Engineer: What surface does this antibody Fv cover on its target, a MerR family transcriptional regulator from an unclassified Pseudanabaena?

Target: MCTKRDLERKFGIADTTVVRTLKACGLSTRKRRYTAEEVRQFEAARQLFKAGYSVSDVQRYFSLKEVSTDVSYYLQQETD

Starting binder: VH: QVQLQQPGAELVKPGASVKLSCKASGYTFTNYYIHWVKQRPGHGLEWIGEIDPKKGKINYNEKIQKKATLTADKSSSTAFMQLSSLTSEDSAVYYCARSGILDGFDVWGAGTTVTVSS VL: DILLTQSPAILSVSPGERVSFSCRASQSVYRSLHWYQQRTNGSPRLLIKYANTLASGIPSRFSGSGSGTDFTLSINSVESEDIANYYCQQSSSSTYTFGSGTKLEIK

Backbone model:
């Protein structure tokens, strides 16, 4: 179980970024603690943002039921 | 064969409504968004909206006067767009298209040509 | 809405030449920009997704580059079958928008 402050420390991000990430993956921003599964969803969203996906992309990713928290397939980028 | 099937043409009178169909085949219908796109001659492509067929969640283009109502029928794997209060400006080709997980519109229907004439 | 400006409106090139299409966004769309080809009387066809990823079944002569606001679609050796209109499209916001298009003509 992780608090929002634990997520700030773990990912090296501001509290406002934690809240935006929670919203993007469809998690409540009012919980005091988050489960290991919720933290995996949060991490997946962070990885997608770092790869250059938009908030809209991430929101749509998590809205489709049965998507994986393993996003490694989507992190690979072609170079010229 | 992944396909989206659309009827080719609809002729309608001003002020009437029309319901356009988009029948999906060759894939799991509920795993993809369905989008609707309008193309008038000389105006390019205009996104109308999207529907999540599993949950029924809909997003419309808020900058356009709402003419469209999007629905989906999971049992027939068919998405629908109803256009109401038709005018000559609604004469266009209307495409449906799907998008998957972090993907573009990878499959398109052939489009339905709607002609509004008095 | 995010405005996508495509320039020029018409590109005229000879077979075998390299051609580049420009798409500029009114604000950052990150990498959430896609390219479509539409031949006369045809449906749009996805060419490039997420700025630089070639769509399934698209010839390798097509490529994409850019991020943020400035994007390019390139064909490294134009063929006659490439005569079409080309559109960019963003998925960065909840309201998707398309560019005005660039028509490719072959001399």
């Amino acid at each position: 179980m992780c608090t929002k402050r634990d997520l700030e420390r773990k990912f090296g991000i501001a509290d406002t970024t934690v809240v935006r990430t929670l919203k993007a993956c469809g998690l409540s921003t009012r919980k005091r603690r988050y489960t290991a599964e919720e933290v995996r969803q949060f991490e997946a969203a962070r990885q997608l943002f770092k790869a250059g996906y938009s908030v809209s992309d991430v929101q749509r990713y998590f809205s489709l039921k049965e998507v994986s928290t393993d996003v490694s397939y989507y992190l690979q980028q072609e170079t010229d | 064969q992944v396909q989206l099937q659309q009827p080719g043409a609809e002729l309608v009178k001003p002020g009437a409504s029309v319901k356009l169909s988009c029948k999906a085949s060759g894939y799991t219908f509920t795993n993809y968004y369905i989008h609707w796109v309008k193309q008038r001659p000389g105006h390019g492509l205009e996104w109308i909206g999207e529907i999540d067929p599993k949950k029924g969640k809909i997003n419309y283009n808020e900058k356009i006067q709402k003419k469209a109502t999007l629905t989906a029928d999971k049992s027939s794997s068919t998405a629908f767009m109803q256009l109401s209060s038709l005018t000559s400006e609604d004469s266009a080709v209307y495409y449906c298209a799907r998008s998957g997980i972090l993907d573009g519109f990878d499959v398109w229907g052939a489009g339905t040509t709607v002609t509004v004439s008095s | 809405d995010i405005l996508l400006t495509q320039s020029p409106a018409i590109l005229s090139v000879s077979p075998g030449e390299r051609v580049s299409f420009s798409c500029r966004a009114s604000q950052s769309v990150y990498r959430s920009l896609h390219w479509y080809q539409q031949r006369t009387n045809g449906s749009p066809r996805l060419l490039i997704k997420y700025a630089n990823t070639l769509a399934s079944g698209i010839p390798s002569r097509f490529s994409g580059s850019g991020s943020g606001t400035d994007f390019t679609l390139s064909i490294n050796s134009v063929e006659s079958e490439d005569i079409a209109n080309y559109y960019c499209q963003q998925s960065s916001s909840s309201t998707y928008t398309f560019g005005s298009g660039t028509k490719l003509e072959i001399k």

Analyst: It covers a helical patch and adjoining loops, where hydrophobic Leu48, Tyr53, Tyr61, Leu64 and Tyr74 lie alongside charged Asp57 and Arg60. Target residues have no prefix, H: and L: mark the binder's heavy and light chains, and numbering runs sequentially along each chain. All structures and binding effects here are computed, and none is measured.

Engineer: What happens with H:I101P in CDR-H3 and L:S94D in CDR-L3?

Analyst: The modelled interaction gets stronger. Isoleucine lies against Tyr61, Val67 and Tyr74, while proline sits against Tyr61 and Leu64 and may stiffen the loop. L:Ser94 only grazes the target, but aspartate hydrogen-bonds to Ser56 and, through its backbone, to Arg60. H:Tyr33 and L:Ser93 also gain hydrogen bonds with Arg60. Either swap could be responsible, and both enter the template, the best design so far.

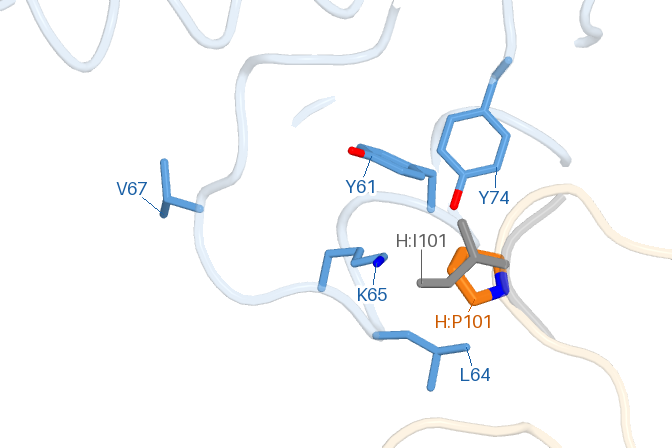
H:I101P near Tyr61, Leu64, Val67 and Tyr74, with the old side chain gray, the new one orange and target residues blue. Each close-up shows one of several predicted models, with close polar atoms joined by dashes; the text goes by what most predictions agree on, which may be fewer bonds.

Engineer: How about L:S91A with L:S92K, both in CDR-L3?

Analyst: Together they weaken the modelled interaction. Alanine removes a hydroxyl near Asp57, and lysine loses the hydrogen bond from L:Ser92's backbone to Ser54. The new bonds from H:Tyr33 and L:Ser93 to Arg60 also go, suggesting a shift that spreads beyond the loop. Both serines stay.

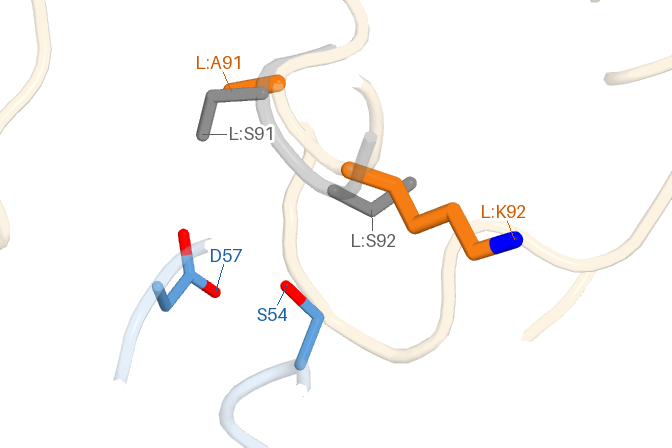
L:S91A and L:S92K beside Ser54 and Asp57.

Engineer: And L:S91L with L:Y96F in the same loop?

Analyst: The modelled interaction is weaker, and the binder's placement is too uncertain to read new contacts. In the template, L:Tyr96 rests against Arg60 and hydrogen-bonds to it, which phenylalanine has no hydroxyl to do. Leucine might also crowd the polar space near Asp57. Neither is kept.

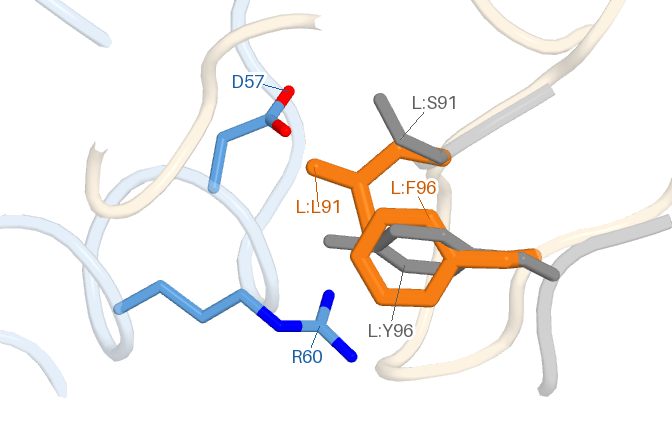
L:Y96F and L:S91L near Asp57 and Arg60, with the variant laid onto the template's pose.

Engineer: What does H:D52N do alone in CDR-H2?

Analyst: It strengthens the modelled interaction and joins the template. Aspartate merely brushes Ser63 and Leu64, whereas asparagine hydrogen-bonds to Ser63's backbone. The likely reason is that an amide can donate to a backbone carbonyl and a carboxylate cannot. Nearby, H:Lys54 gains a hydrogen bond to Leu64's backbone.

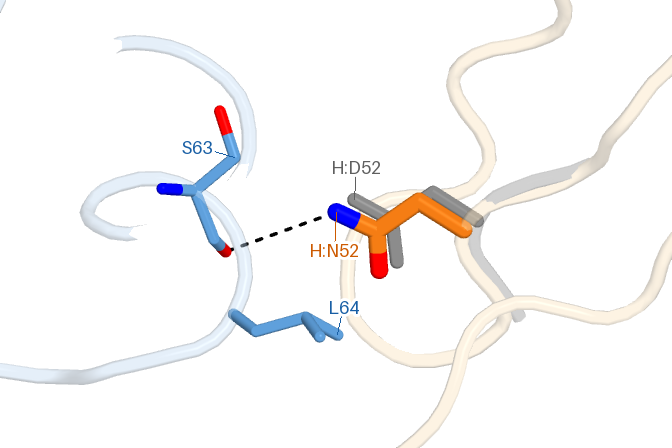
H:D52N next to Ser63 and Leu64.

Engineer: What about H:N31Y in CDR-H1 with H:L102I in CDR-H3?

Analyst: This variant has a weaker modelled interaction, so the template stands. Tyrosine reaches Glu66, where asparagine only skims Leu64. Isoleucine keeps leucine's neighbours, Leu48, Tyr53, Asp57, Tyr61 and Tyr74, while H:Pro101 loses contact with Lys65. Branching closer to the backbone may fit this site less well, but the contacts don't settle the cause.

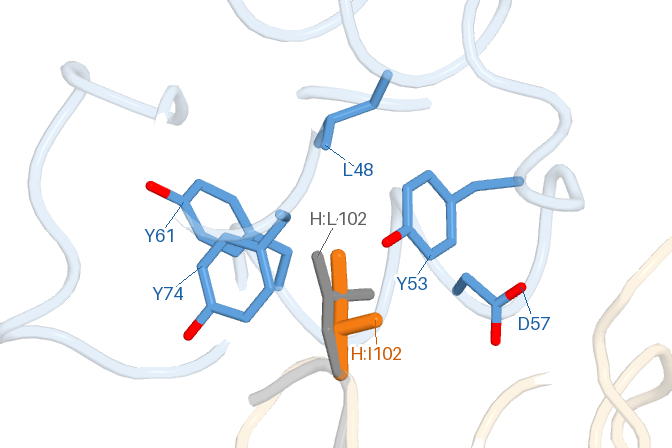
H:L102I among Leu48, Tyr53, Asp57, Tyr61 and Tyr74.

Engineer: In CDR-L1, what comes of L:Y30Q and L:R31I?

Analyst: A stronger modelled interaction, and both carry forward. Glutamine settles against Ser54, which tyrosine hardly reaches in the template. Isoleucine keeps arginine's contact with Gly52 and adds Tyr53, plausibly because a compact hydrophobic group suits that ring. Elsewhere, L:Ser91 hydrogen-bonds to Asp57, and H:Lys54 forms a salt bridge with Glu66.

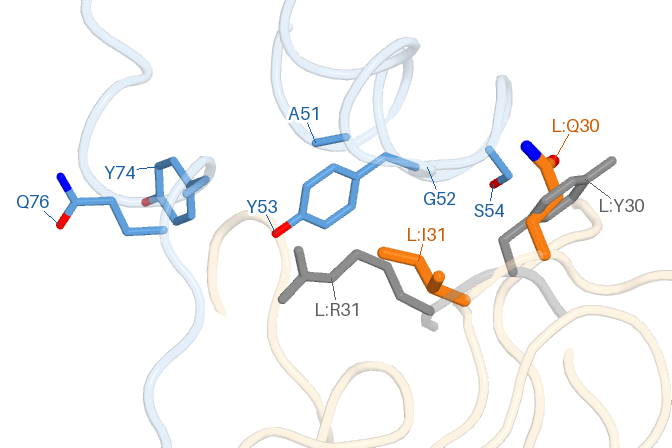
L:R31I and L:Y30Q by Gly52, Tyr53 and Ser54.

Engineer: Suppose H:L102I is paired with L:S92V.

Analyst: The modelled interaction weakens, and neither is adopted. Isoleucine again keeps the same neighbours, and valine touches Ser54 without serine's backbone hydrogen bond. The Glu66 salt bridge, H:Pro101's contact with Tyr74 and L:Ser91's bond to Asp57 all disappear. Isoleucine at H:102 now features in two weaker predictions, though never alone.

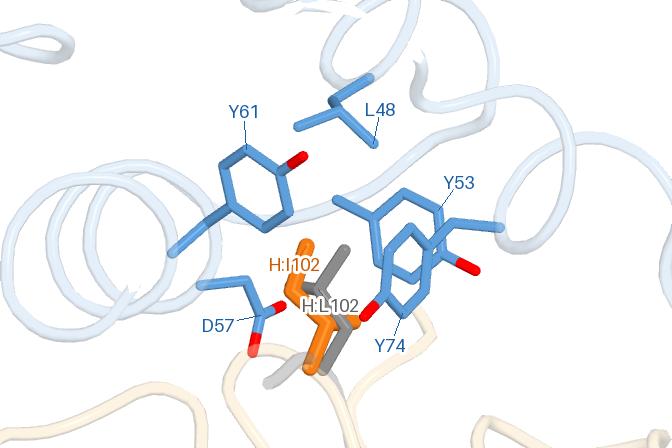
H:L102I surrounded by Leu48, Tyr53, Asp57, Tyr61 and Tyr74.

Engineer: How does H:Y32W in CDR-H1 fare with L:I31T?

Analyst: The modelled interaction gets much weaker, leaving the template as it is. Tryptophan, like tyrosine, only grazes Leu64. Threonine gives up Tyr53 and scarcely reaches Gly52, while H:Pro101 loses Tyr74 and L:Ser91 loses its Asp57 bond. That suggests hydrophobic bulk matters at L:31, although the tryptophan may share the blame.

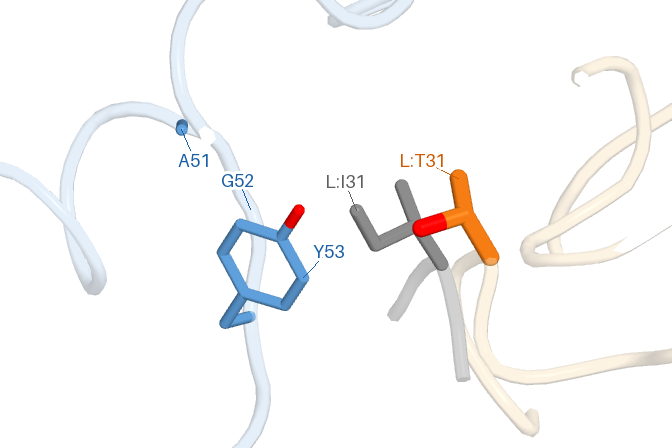
L:I31T beside Ala51, Gly52 and Tyr53.

Engineer: And H:Y33H in CDR-H1 with L:S32A in CDR-L1?

Analyst: These make the modelled interaction weaker and are dropped. Histidine still lies against Arg60 and Leu64 but lacks tyrosine's hydrogen bond to Arg60's backbone. Alanine cannot reproduce L:Ser32's hydrogen bond to Asp57. Leaving a covered carboxylate short of partners is often costly, though this pair doesn't isolate that effect.

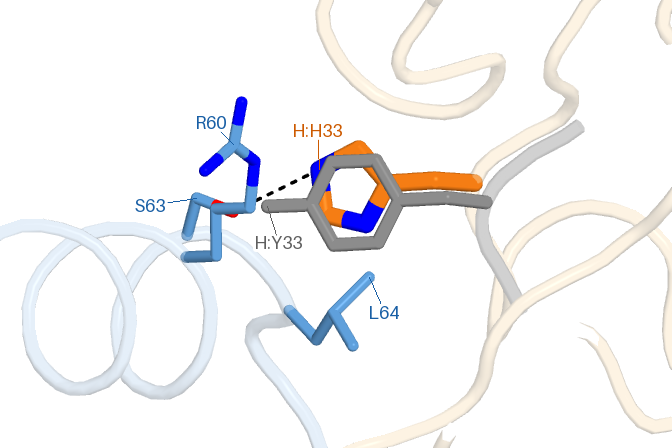
H:Y33H near Arg60, Ser63 and Leu64.

Engineer: What about H:Y33L with H:K54I in CDR-H2?

Analyst: Here the modelled interaction grows stronger, and both enter the template. Leucine keeps contact with Arg60 and Leu64 without tyrosine's hydrogen bond, so that bond looks dispensable. Isoleucine gives up lysine's Glu66 salt bridge and its bond to Leu64's backbone, only brushing Ser63 and Lys65. Meanwhile, H:Asn52 adds a hydrogen bond to Ser63's side chain. Better seating around Ser63 and Leu64 may outweigh the lost polar contacts.

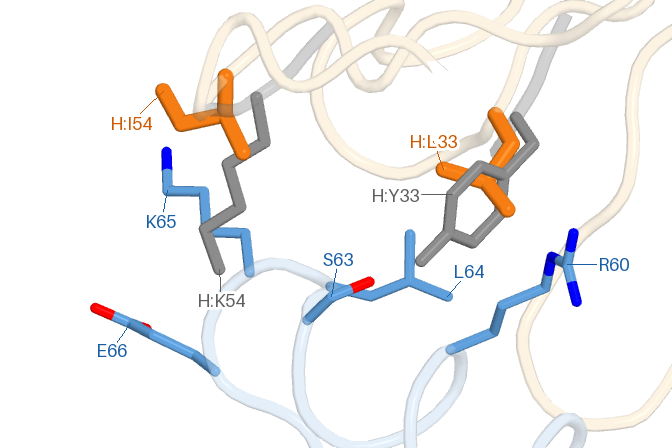
H:Y33L and H:K54I along Arg60, Ser63, Leu64, Lys65 and Glu66.

Engineer: What follows from L:T53Y in CDR-L2 and L:S91T?

Analyst: A weaker modelled interaction, so neither stays. L:Thr53 has no consistent target contact, and tyrosine reaches only the fringes of Tyr73 and Gln77. Threonine at L:91 keeps a hydroxyl yet loses the bond to Asp57, perhaps because its extra methyl group spoils the geometry.

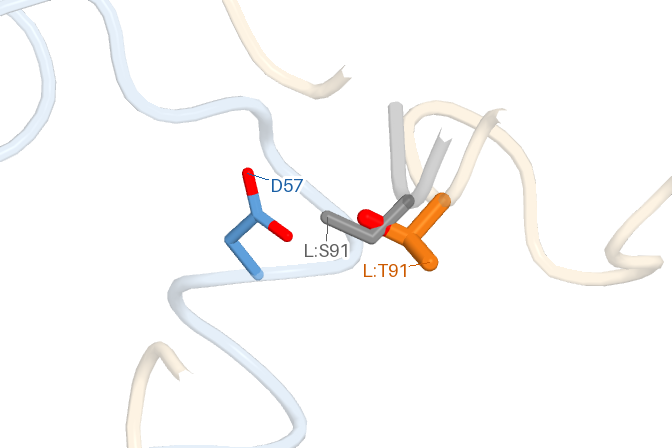
L:S91T next to Asp57.

Engineer: How do H:I54E and L:S92D compare with the template?

Analyst: The modelled interaction is essentially unchanged, and the template is retained. Glutamate lies against Lys65, which isoleucine only brushes, but forms no salt bridge. Aspartate keeps the backbone hydrogen bond to Ser54 and adds one to Ser56. The cost of shedding water from these charges may offset the added contact.

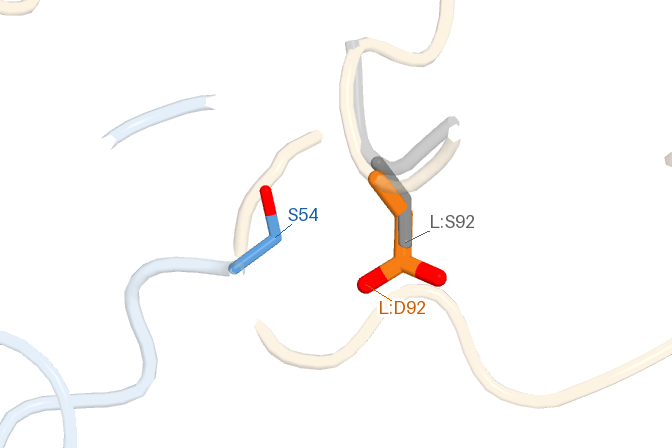
L:S92D beside Ser54.

Engineer: And H:N31T with L:S92R?

Analyst: The modelled interaction weakens sharply, and both are discarded. Threonine, like asparagine, stays at the margin near Leu64. Arginine leans on Ser54, but the backbone hydrogen bond is gone, as with lysine and valine. The side chain at L:92 may govern how its backbone meets the target, though each of these swaps has a companion.

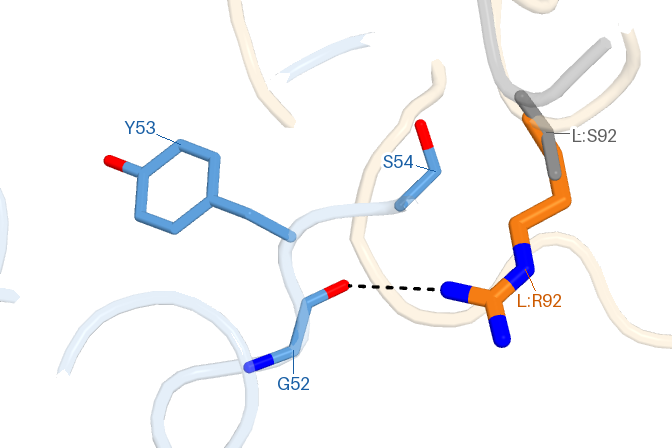
L:S92R near Gly52, Tyr53 and Ser54.

Engineer: What does H:P101Q do by itself?

Analyst: It leaves the modelled interaction weaker, so proline stays. Glutamine keeps Tyr61 and Leu64 and even hydrogen-bonds to Tyr61's backbone, but loses Tyr74. The new bond apparently can't make up for replacing a rigid, nonpolar ring in hydrophobic surroundings.

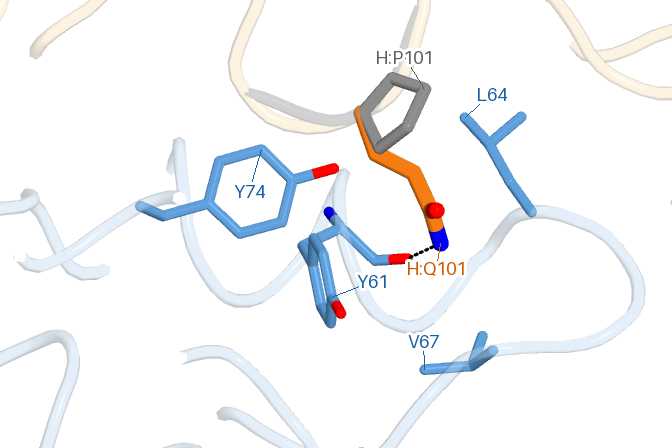
H:P101Q among Tyr61, Leu64, Val67 and Tyr74.

Engineer: And H:P101M?

Analyst: With methionine the modelled interaction is far weaker, and proline again remains. Methionine holds Tyr61 and Leu64 and trades Tyr74 for Val67. Since both a polar and a hydrophobic flexible chain fall short, proline's compact shape or backbone restraint is probably what counts.

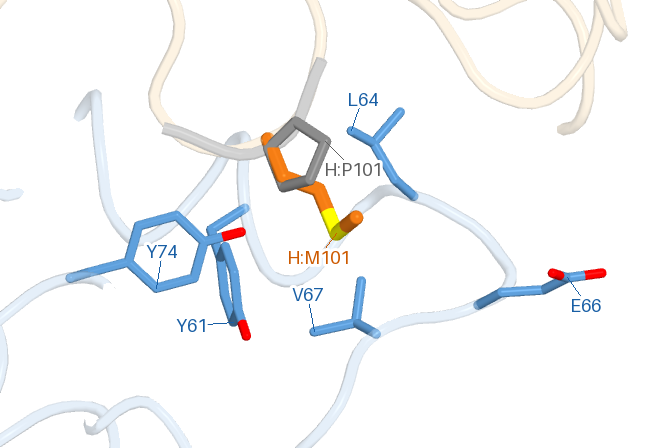
H:P101M near Tyr61, Leu64, Val67 and Tyr74.

Engineer: What happens with H:G100K and H:L102Y in CDR-H3?

Analyst: The modelled interaction becomes much weaker, and no reliable binding arrangement emerges, so the new contacts are unknown. In the template, glycine just skims Leu64 and leucine nestles among Leu48, Tyr53, Tyr61 and Tyr74. Lysine might distort the loop, or tyrosine might overfill the site. Neither carries forward.

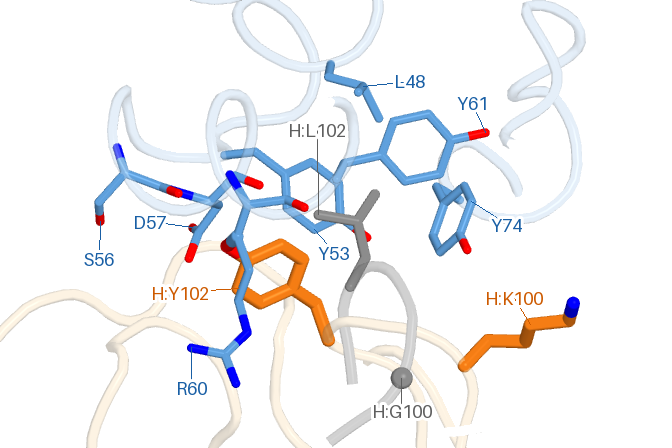
H:L102Y and H:G100K near Leu48, Tyr53, Asp57, Arg60, Tyr61 and Tyr74.

Engineer: How about L:Y50F in CDR-L2 with L:S91K?

Analyst: They weaken the modelled interaction greatly and are set aside. Phenylalanine keeps Tyr53 but loses tyrosine's hydrogen bond to Asp57. Lysine replaces serine's bond with a salt bridge to Asp57, yet brings positive charge close to Arg60. Although L:Lys49 gains a bond to Tyr73, L:Ser32 loses its bond to Asp57, L:Ser92 to Ser54, and H:Asn52 to Ser63's backbone. The salt bridge seems a poor substitute for a network of hydroxyls.

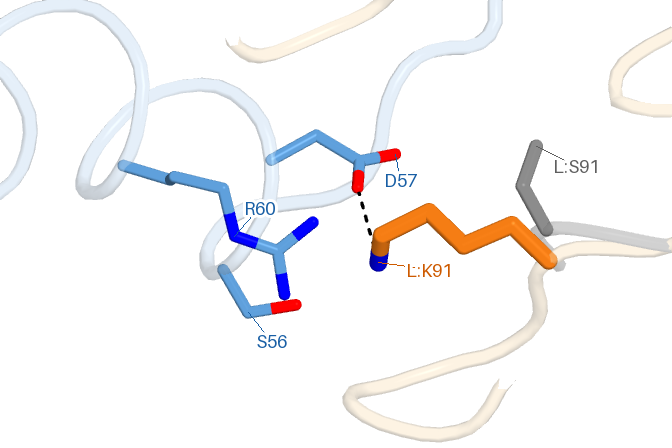
L:S91K near Ser56, Asp57 and Arg60, with the template laid onto the variant's pose.

Engineer: Which design is best overall?

Analyst: The template carrying H:Y33L, H:D52N, H:K54I, H:I101P, L:Y30Q, L:R31I and L:S94D. Its modelled interaction is far stronger than the starting binder's, and its interface is predicted with confidence.

Final binder: VH: QVQLQQPGAELVKPGASVKLSCKASGYTFTNYLIHWVKQRPGHGLEWIGEINPIKGKINYNEKIQKKATLTADKSSSTAFMQLSSLTSEDSAVYYCARSGPLDGFDVWGAGTTVTVSS VL: DILLTQSPAILSVSPGERVSFSCRASQSVQISLHWYQQRTNGSPRLLIKYANTLASGIPSRFSGSGSGTDFTLSINSVESEDIANYYCQQSSSDTYTFGSGTKLEIK

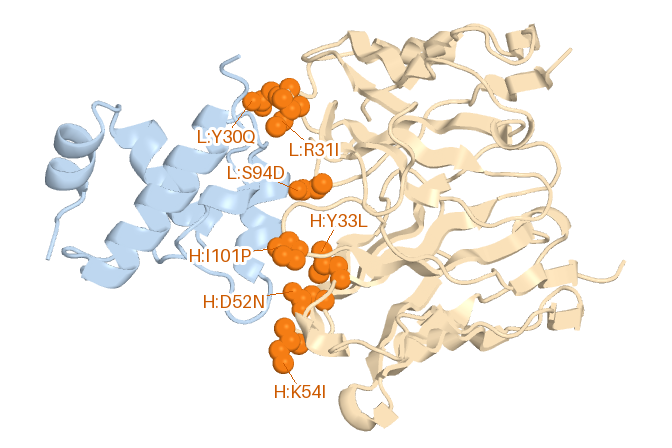
The whole final complex, with the target pale blue, the binder pale orange and side chains that differ from the start as orange spheres.

Engineer: So what does this target want from a binder?

Analyst: The predictions favor compact hydrophobic side chains on its nonpolar surface: H:Pro101 against Tyr61, Leu64 and Tyr74, H:Leu102 among Leu48 and the tyrosines, H:Leu33 against Arg60 and Leu64, and L:Ile31 against Gly52 and Tyr53.

They also favor well-placed polar partners. Asp57 takes hydroxyls from L:Ser32, L:Tyr50 and L:Ser91, while Arg60 pairs with H:Glu50, L:Tyr96 and the backbone of L:Asp94. At the edges, H:Asn52 bonds to Ser63, L:Asp94 to Ser56, L:Gln30 to Gly52's backbone, and the backbone of L:Ser92 to Ser54.

They disfavor long flexible chains at H:101, a changed shape at H:102, removing hydroxyls around Asp57 and Arg60, and bulk or positive charge at L:91 and L:92. Only the preferences at H:52 and H:101 rest on single swaps; the others are inferred from pairs or from contacts. An added hydrogen bond or salt bridge appears to help only when the surrounding fit survives.